The binder covered a helical face of 10260_t:CDS:1, a protein from Funneliformis geosporum, where exposed aromatic and aliphatic side chains lay among charged ones. All structures and changes in binding described here came from a computational model that assessed predicted interfaces, and none was measured.

The target sequence, possibly one domain of the protein: MLPNETYAMRRECYRIIPEEYVAVPFVDFLPLIKEVTDAFNEMIKIYQEAEHNKIICGKLLDKVQKSDTAISNLKNRNENDEYFSRENFNKLKSLVHIIGNIRNFVGKIAKSYQDERIENDVKIFNYELDFMMQSMDISLASDTGN

The starting binder, a 72-residue helical minibinder: QEVTEEDVQEFDINGGLRDFLRFIYENTSKEEFEEAFKKLLSPDFFKQLVSAYYESEDKEEMFKEFLKKLLQ

A model of the two together, with the target as the first chain:
């Protein structure tokens, strides 16, 4: 069967857009991608320093590292890929704030010894990140045992 | 009636998505959660959630009704 790019090109044929119209140029995505990956890396550093929560947050850290890699790889897509839409641009901007929320959560639990509600909160942050990545058509290879 | 991309972004930033995911996680089986999660990835359903969220005064009741919609 045809590659995903061919399928995407067929969908583009039904949208007649003036030649000068570009929703979000690829060059505008590059600094946003960097902002997202910087936020992921900052969170990873904070997580590595929070020793007593490494067991609780291990699955979340794994998803963050996989997400970091996937977002970094967006720079390797063809600049004309339909992926570079206004919708995905805005989702990347939202992702920056979501990562900040996760970072703040991890920072708070660094001071806690044990709380079973923390494990549920970790799962919910994991699902939130997974939802955002999937909504941007980024499937993370998941070994989710809960 | 139109949910803008700015409305979606504000919903995400204010934790609306996280709150709904927590709600369905706490109120469904694993199989139901996965079904609701998948359906919510549809932009149409997601924008409906965002719209309903901002229009409702009782967020928990709205979440209950919306979850029923996702699982029907």
């Amino acid at each position: 069967m045809l590659p995903n790019e061919t399928y995407a090109m067929r969908r583009e044929c039904y949208r007649i857009i003036p030649e000068e119209y570009v929703a979000v140029p690829f060059v505008d995505f590059l600094p946003l991608i960097k902002e997202v990956t910087d936020a992921f890396n900052e969170m990873i550093k904070i997580y590595q320093e929070a020793e007593h929560n490494k067991i609780i947050c291990g699955k979340l850290l794994d998803k963050v590292q996989k997400s970091d890699t996937a977002i970094s790889n967006l720079k390797n897509r063809n600049e004309n890929d339909e992926y570079f839409s206004r919708e995905n641009f805005n989702k990347l901007k939202s992702l920056v704030h979501i990562i900040g929320n996760i970072r703040n959560f991890v920072g708070k639990i660094a001071k806690s010894y044990q709380d079973e509600r923390i494990e549920n909160d970790v799962k919910i942050f994991n699902y939130e990140l997974d939802f955002m990545m999937q909504s941007m058509d980024i499937s993370l290879a998941s070994d989710t045992g809960n | 009636q139109e949910v803008t991309e700015e409305d979606v972004q504000e919903f995400d930033i204010n934790g609306g998505l996280r709150d709904f995911l927590r709600f369905i996680y706490e109120n469904t089986s694993k199989e139901e959660f996965e079904e609701a999660f998948k359906k919510l990835l549809s932009p149409d359903f997601f924008k409906q959630l965002v719209s309903a969220y901002y229009e409702s005064e009782d967020k928990e009741e709205m979440f209950k009704e919306f979850l029923k919609k996702l699982l029907q």

The binder's second and third helices lay over the target's I124, Y127 and F131, while its first helix reached the target's S94 and H97. Each variant was made from the best design up to that point, called the current lead.

## Variant 1

L40->Y changed a leucine in the binder's third helix that rested against the target's F131. Relative to the starting design, it was predicted to strongly disfavor complex formation.

The model could not place this variant on the target with confidence. Tyrosine is larger and more rigid than leucine and carries a polar hydroxyl, so it may not have fitted the space beside F131.

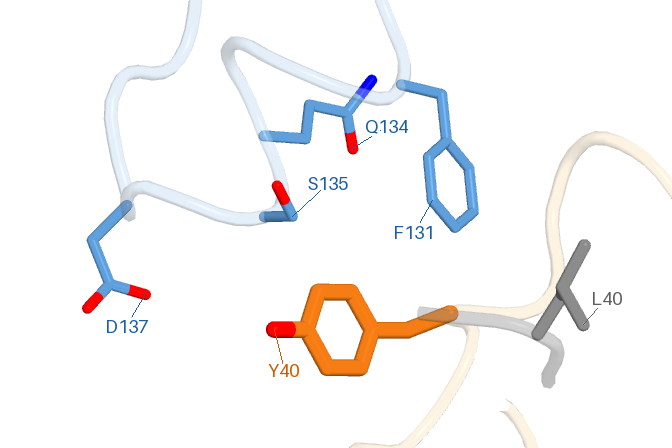
L40->Y near the target's F131, Q134 and S135, with the old side chain in gray, the new one in orange and target residues in blue. The close-ups each come from a single predicted structure, whose polar contacts are dashed; a bond that most other predictions lack is treated as absent in the text.

## Variant 2

Y25->D changed a second-helix tyrosine that hydrogen-bonded to the target's K123 and lay against I124 and Y127. In the model, it appeared to improve binding, and the variant became the current lead.

D25 formed a salt bridge with K123 and still touched I124 and Y127, while the binder's Q9 gained contact with the target's K93. A negative carboxylate probably made a better partner for the positive lysine than a neutral hydroxyl had.

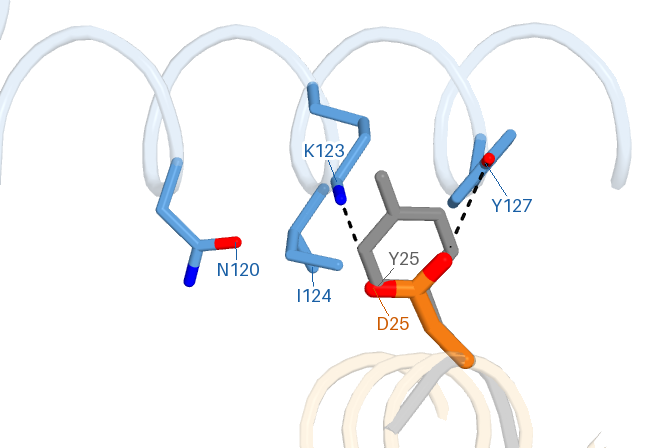
Y25->D beside the target's K123, I124 and Y127.

## Variant 3

D7->S/L40->I combined a first-helix position that had no lasting target contact with the leucine against the target's F131. These changes greatly weakened predicted binding and were dropped.

S7 stayed clear of the target and I40 still met F131, but the binder shifted. Among other rearrangements, its D25 lost the target's Y127 and its E34 gained a hydrogen bond to that residue. Isoleucine branches close to the backbone and may have fitted less well than leucine, although D7->S could also have contributed.

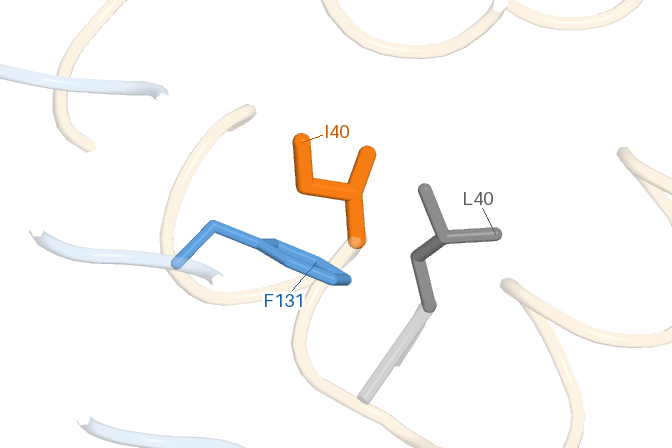
L40->I beside the target's F131.

## Variant 4

F37->G removed a third-helix ring that lay against the target's D130 and F131. The calculations indicated that this strongly disfavored complex formation.

No reliable placement of the binder emerged. Glycine has no side chain to cover F131, and its flexibility tends to destabilize helices. Either effect could have accounted for the loss.

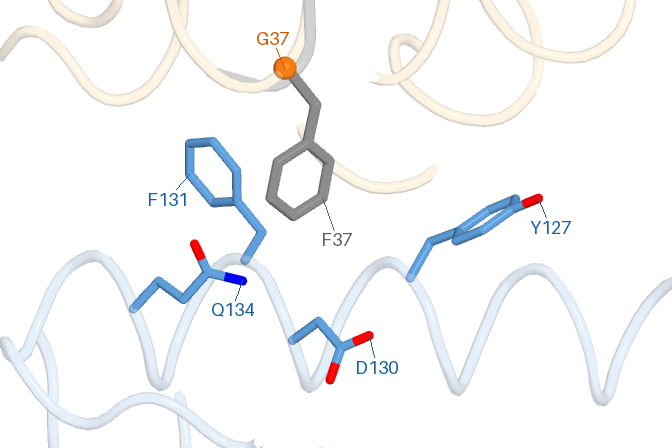
F37->G near the target's Y127, D130 and F131.

## Variant 5

E2->K/F37->Q changed the same ring, along with a loop glutamate that had no regular target contact. With these changes, binding was expected to stay about flat, and the current lead was kept.

K2 found no steady partner, while Q37 retained contact with the target's F131 but not D130. Compared with the glycine result, this suggested that position 37 could do without a ring if its side chain supported the helix and reached F131.

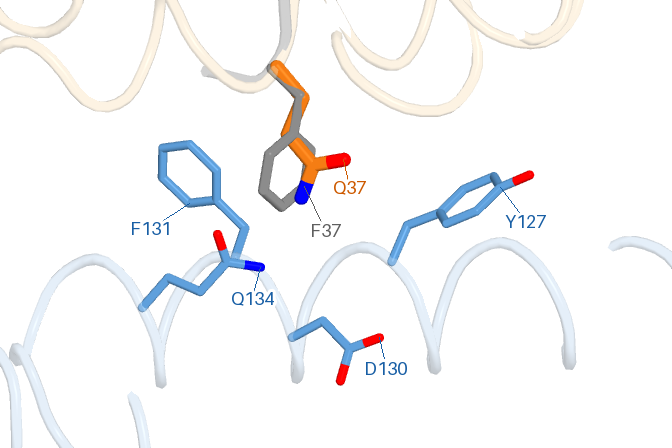
F37->Q near the target's Y127, D130 and F131.

## Variant 6

D25->E lengthened the aspartate that paired with the target's K123 and touched I124 and Y127. Relative to the current lead, it seemed to disfavor the modelled complex, and aspartate stayed.

E25 kept the salt bridge and both neighboring contacts, so lost interactions did not explain the result. The longer, more flexible glutamate may have been costlier to hold in place. Matching the charge was apparently not enough.

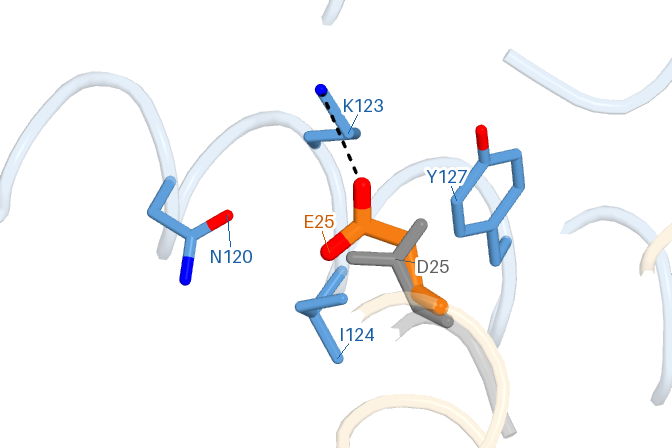
D25->E beside the target's K123, I124 and Y127.

## Variant 7

L17->W/L41->M changed a second-helix leucine touching the target's E128 and F131, and a third-helix leucine touching F131, Q134 and S135. The pair appeared to impair predicted binding severely.

The model settled on no convincing complex. Crowding by the bulky tryptophan was a plausible cause, since methionine is close to leucine in size, but neither change was tested alone.

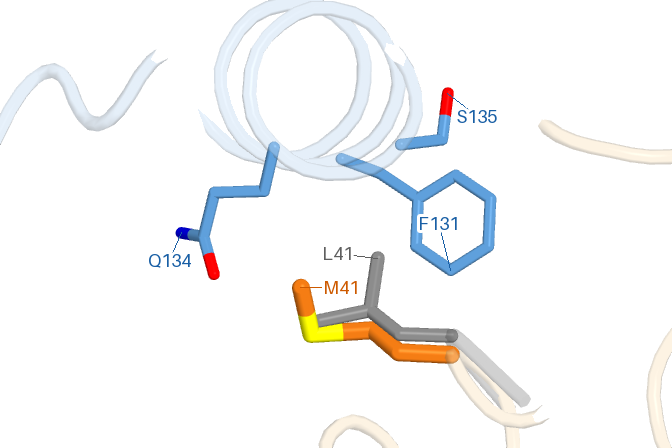
L41->M near the target's F131, Q134 and S135.

## Variant 8

D25->L/L41->Q/E55->A changed the binder's partner for the target's K123, the leucine beside F131, Q134 and S135, and a fourth-helix glutamate without steady target contact. Together they weakened computed binding, and none was kept.

L25 touched the target's N120 and I124 but could not form the salt bridge. Q41 still met F131 and Q134, and A55 remained out of contact. Losing the charge pair was a likely cost, though the three changes could not be separated.

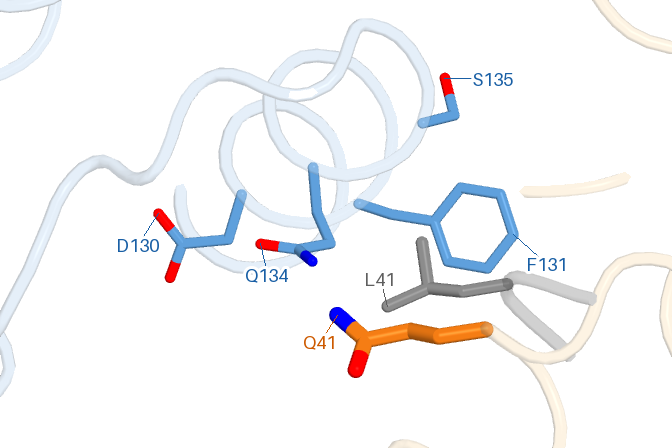
L41->Q beside the target's F131, Q134 and S135.

## Variant 9

L21->F enlarged a second-helix leucine that sat against the target's Y127 and E128. The calculations indicated that this disfavored complex formation, so leucine remained.

F21 kept those neighbors and also reached F131, but the binder's L17, one helical turn away, lost contact with E128. The ring may have gained its extra reach by disturbing the surrounding fit.

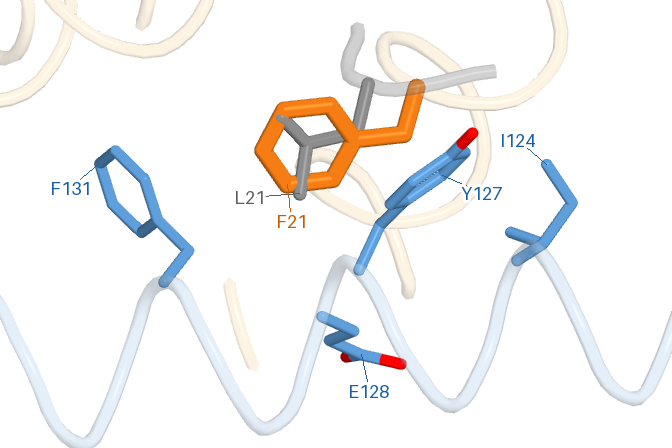
L21->F among the target's Y127, E128 and F131.

## Variant 10

E5->L/L41->Q changed a first-helix glutamate that lay close to the like-charged E87 of the target, and again the leucine beside F131, Q134 and S135. With both applied, binding was predicted to go up, and this variant became the current lead.

L5 nestled against the target's E19, E20, R86 and E87. Q41 kept contact with F131 and hydrogen-bonded to Q134. Elsewhere the contacts rearranged, with the binder's E34 gaining a hydrogen bond to the target's Y127, while its F37 now lay against Y127 and F131.

Leucine probably relieved charge repulsion while covering the hydrocarbon stems of the charged side chains, and glutamine suited a partly polar site. Either change, or both, could have produced the gain.

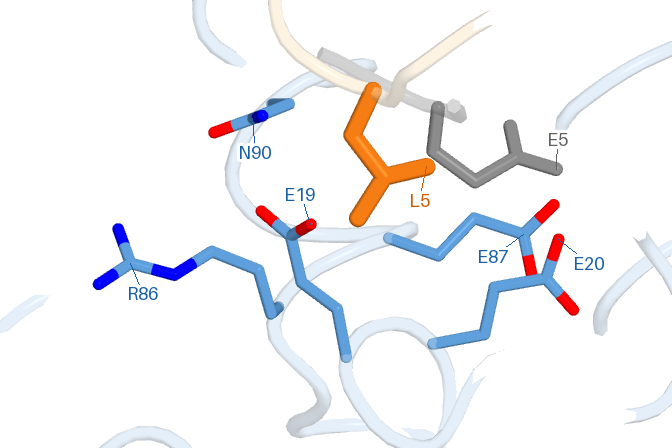
E5->L among the target's E19, E20, R86 and E87.

## Variant 11

V8->E changed a first-helix valine that had no persistent target contact. Relative to the current lead, it seemed to leave the predicted complex about as favorable, and it was not adopted.

E8 made no steady contact either, so the added charge probably had little to act on.

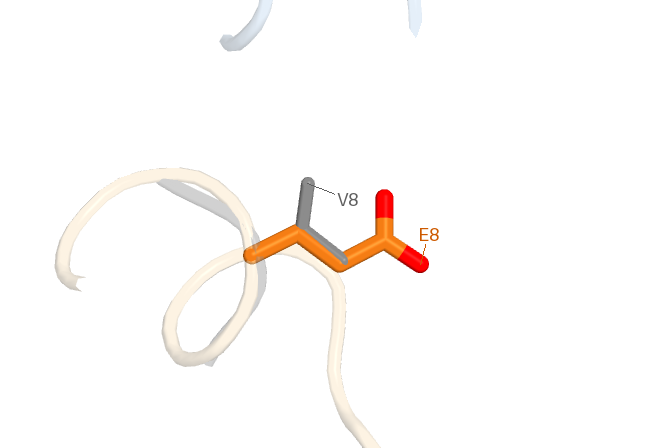
V8->E, with no target residue close enough to be drawn.

## Variant 12

Q1->E/L5->Y/K69->T changed the leucine against the target's E19, E20, R86 and E87, plus residues near each end of the binder that had no regular target contact. The combination appeared to impair modelled binding greatly.

Y5 hydrogen-bonded to the backbone of the target's E20 and reached N90, but lost E19. E1 and T69 stayed off the interface. The ring may have suited this patch less well than leucine despite its hydrogen bond, though the contacts alone did not explain so large a drop.

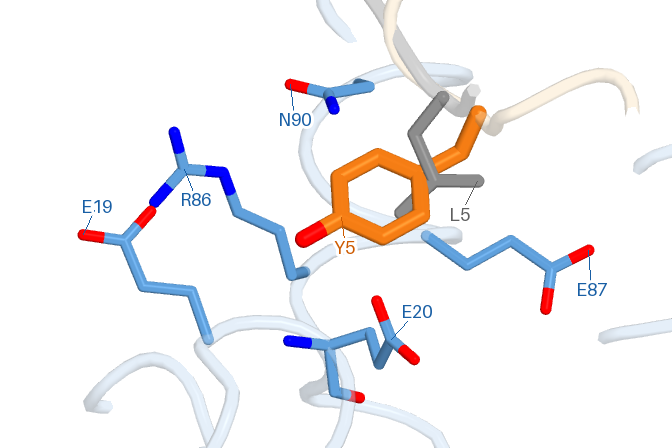
L5->Y among the target's E20, R86, E87 and N90.

## Variant 13

D12->H/F37->Y/E65->D changed a first-helix aspartate hydrogen-bonded to the target's S94, the ring against Y127 and F131, and a fifth-helix glutamate with no lasting target contact. These changes strengthened predicted binding, and all three passed into the current lead.

H12 gave up the hydrogen bond but still touched S94 and now reached the target's M132. Y37 kept the ring contacts and added hydrogen bonding to the target's backbone at Y127 and F131. D65 had no steady partner. The wider reach of histidine and the hydroxyl of tyrosine were both plausible contributors, but neither was isolated.

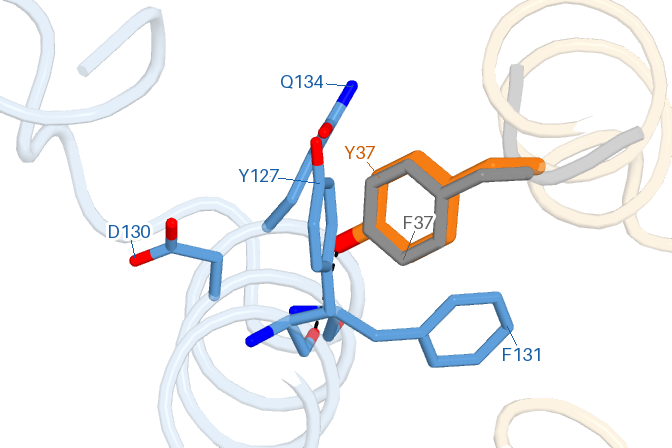
F37->Y beside the target's Y127, D130 and F131.

## Variant 14

D25->K/Y37->F reversed the charge facing the target's K123 and removed the hydroxyl from the ring that hydrogen-bonded to the backbone at Y127 and F131. The calculations indicated that this strongly disfavored complex formation.

The binder's position on the target became uncertain. Earlier leads had tolerated phenylalanine at 37, which made repulsion between the new lysine and K123 the likelier cause, although the lost hydrogen bonding may have added to it.

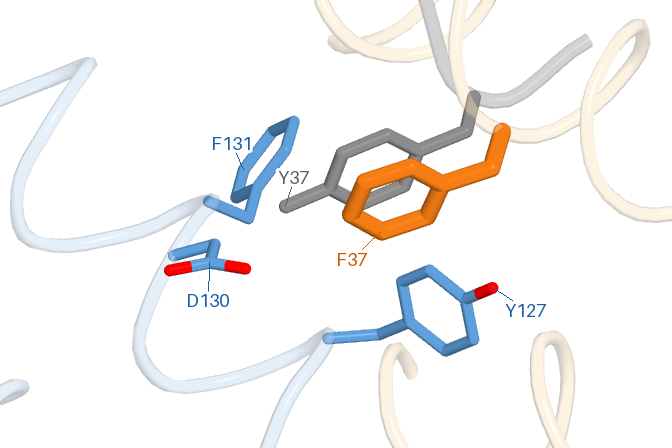
Y37->F near the target's Y127, D130 and F131.

## Variant 15

L5->I/L17->K/F33->M changed the leucine at the target's patch around E87, the leucine against E128 and F131, and a third-helix ring against Y127. With these changes, binding was expected to fall sharply.

The model again gave no dependable arrangement. Lysine might have paired with E128, but it would also have brought a charge next to the nonpolar F131. Altered side-chain shapes at positions 5 and 33 could equally have been responsible.

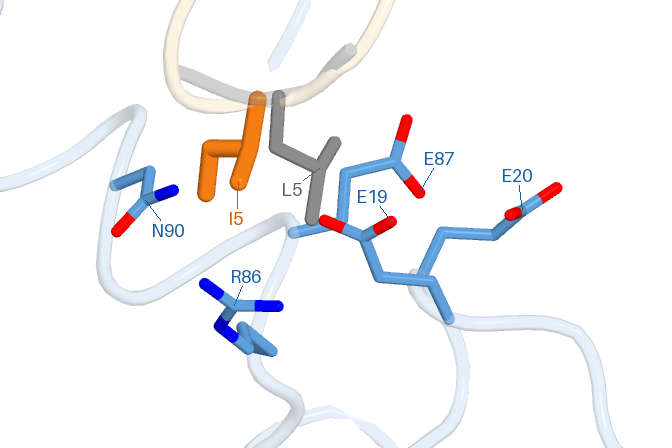
L5->I near the target's E19, E20, R86 and E87.

## Variant 16

E6->D shortened a first-helix glutamate that formed a salt bridge with the target's R86 but also lay near the negative E19. Relative to the current lead, it seemed to leave predicted complex formation essentially unaffected, and glutamate was kept.

D6 only grazed the target's N90. Losing an attraction and a repulsion together may have roughly canceled out.

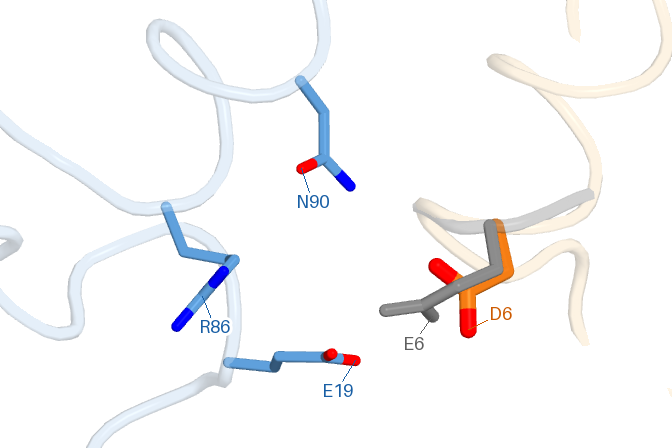
E6->D near the target's E19, R86 and N90.

## Variant 17

L5->N/Y37->W/Q41->W changed the leucine at the patch around the target's E87, the tyrosine bonded to the backbone at Y127 and F131, and the glutamine bonded to Q134. The set appeared to impair computed binding severely and was discarded.

N5 touched only E87. W37 still lay against Y127 and F131, and W41 against F131 and Q134, but the hydrogen bonds at both positions were gone. New contacts from the binder's Q9 to the target's N90, and from H12 to F131, apparently did not compensate. Reduced coverage, lost hydrogen bonds and added bulk could each have played a part.

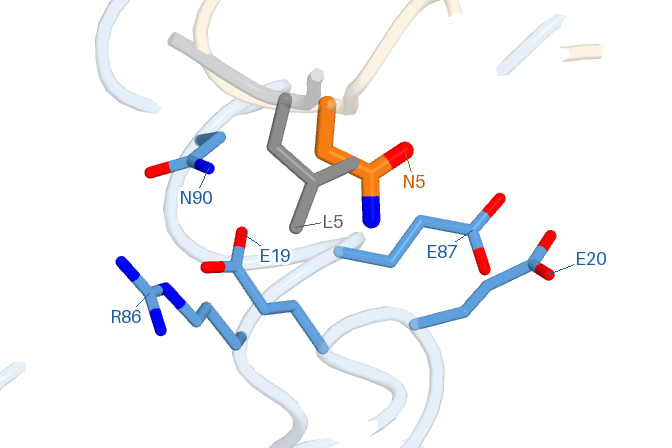
L5->N near the target's E19, E20, R86 and E87.

## The final design

Variant 13 was the best design overall. It carried E5->L/D12->H/Y25->D/F37->Y/L41->Q/E65->D, had a confidently modelled interface, and was predicted to bind far better than the starting design.

Its sequence: QEVTLEDVQEFHINGGLRDFLRFIDENTSKEEFEEAYKKLQSPDFFKQLVSAYYESEDKEEMFKDFLKKLLQ

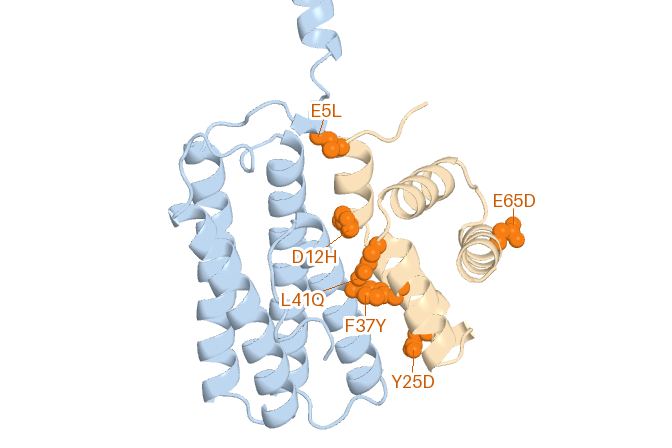
The whole final complex, with the target in pale blue, the binder in pale orange and side chains that differ from the start as orange spheres.

## What the predictions favored

The center of the interface was the target's I124, Y127 and F131, covered by the binder's L17, L21, F33, Y37, L40 and F46. The predictions favored keeping leucine at 21 and 40, where aromatic replacements did worse, and probably at 17. Position 37 needed a side chain that reached F131. Glutamine was tolerated there, while the best design used tyrosine, which offered both a ring and backbone hydrogen bonding.

Around this center, the clearest preference was for a short acidic residue at binder position 25, facing the target's K123. Leucine at 5 against the patch around E87, histidine at 12 near S94 and M132, and glutamine at 41 beside Q134 were supported only in combination with other changes. The binder's R18 and R22 formed salt bridges with the target's E128 and D121, but were never varied.

The predictions argued against glycine at 37, extra bulk around F131 and, less directly, like charges facing K123 or E87. They favored side chains matched to each site in length, shape and charge, since an added contact or hydrogen bond did not by itself ensure a better design.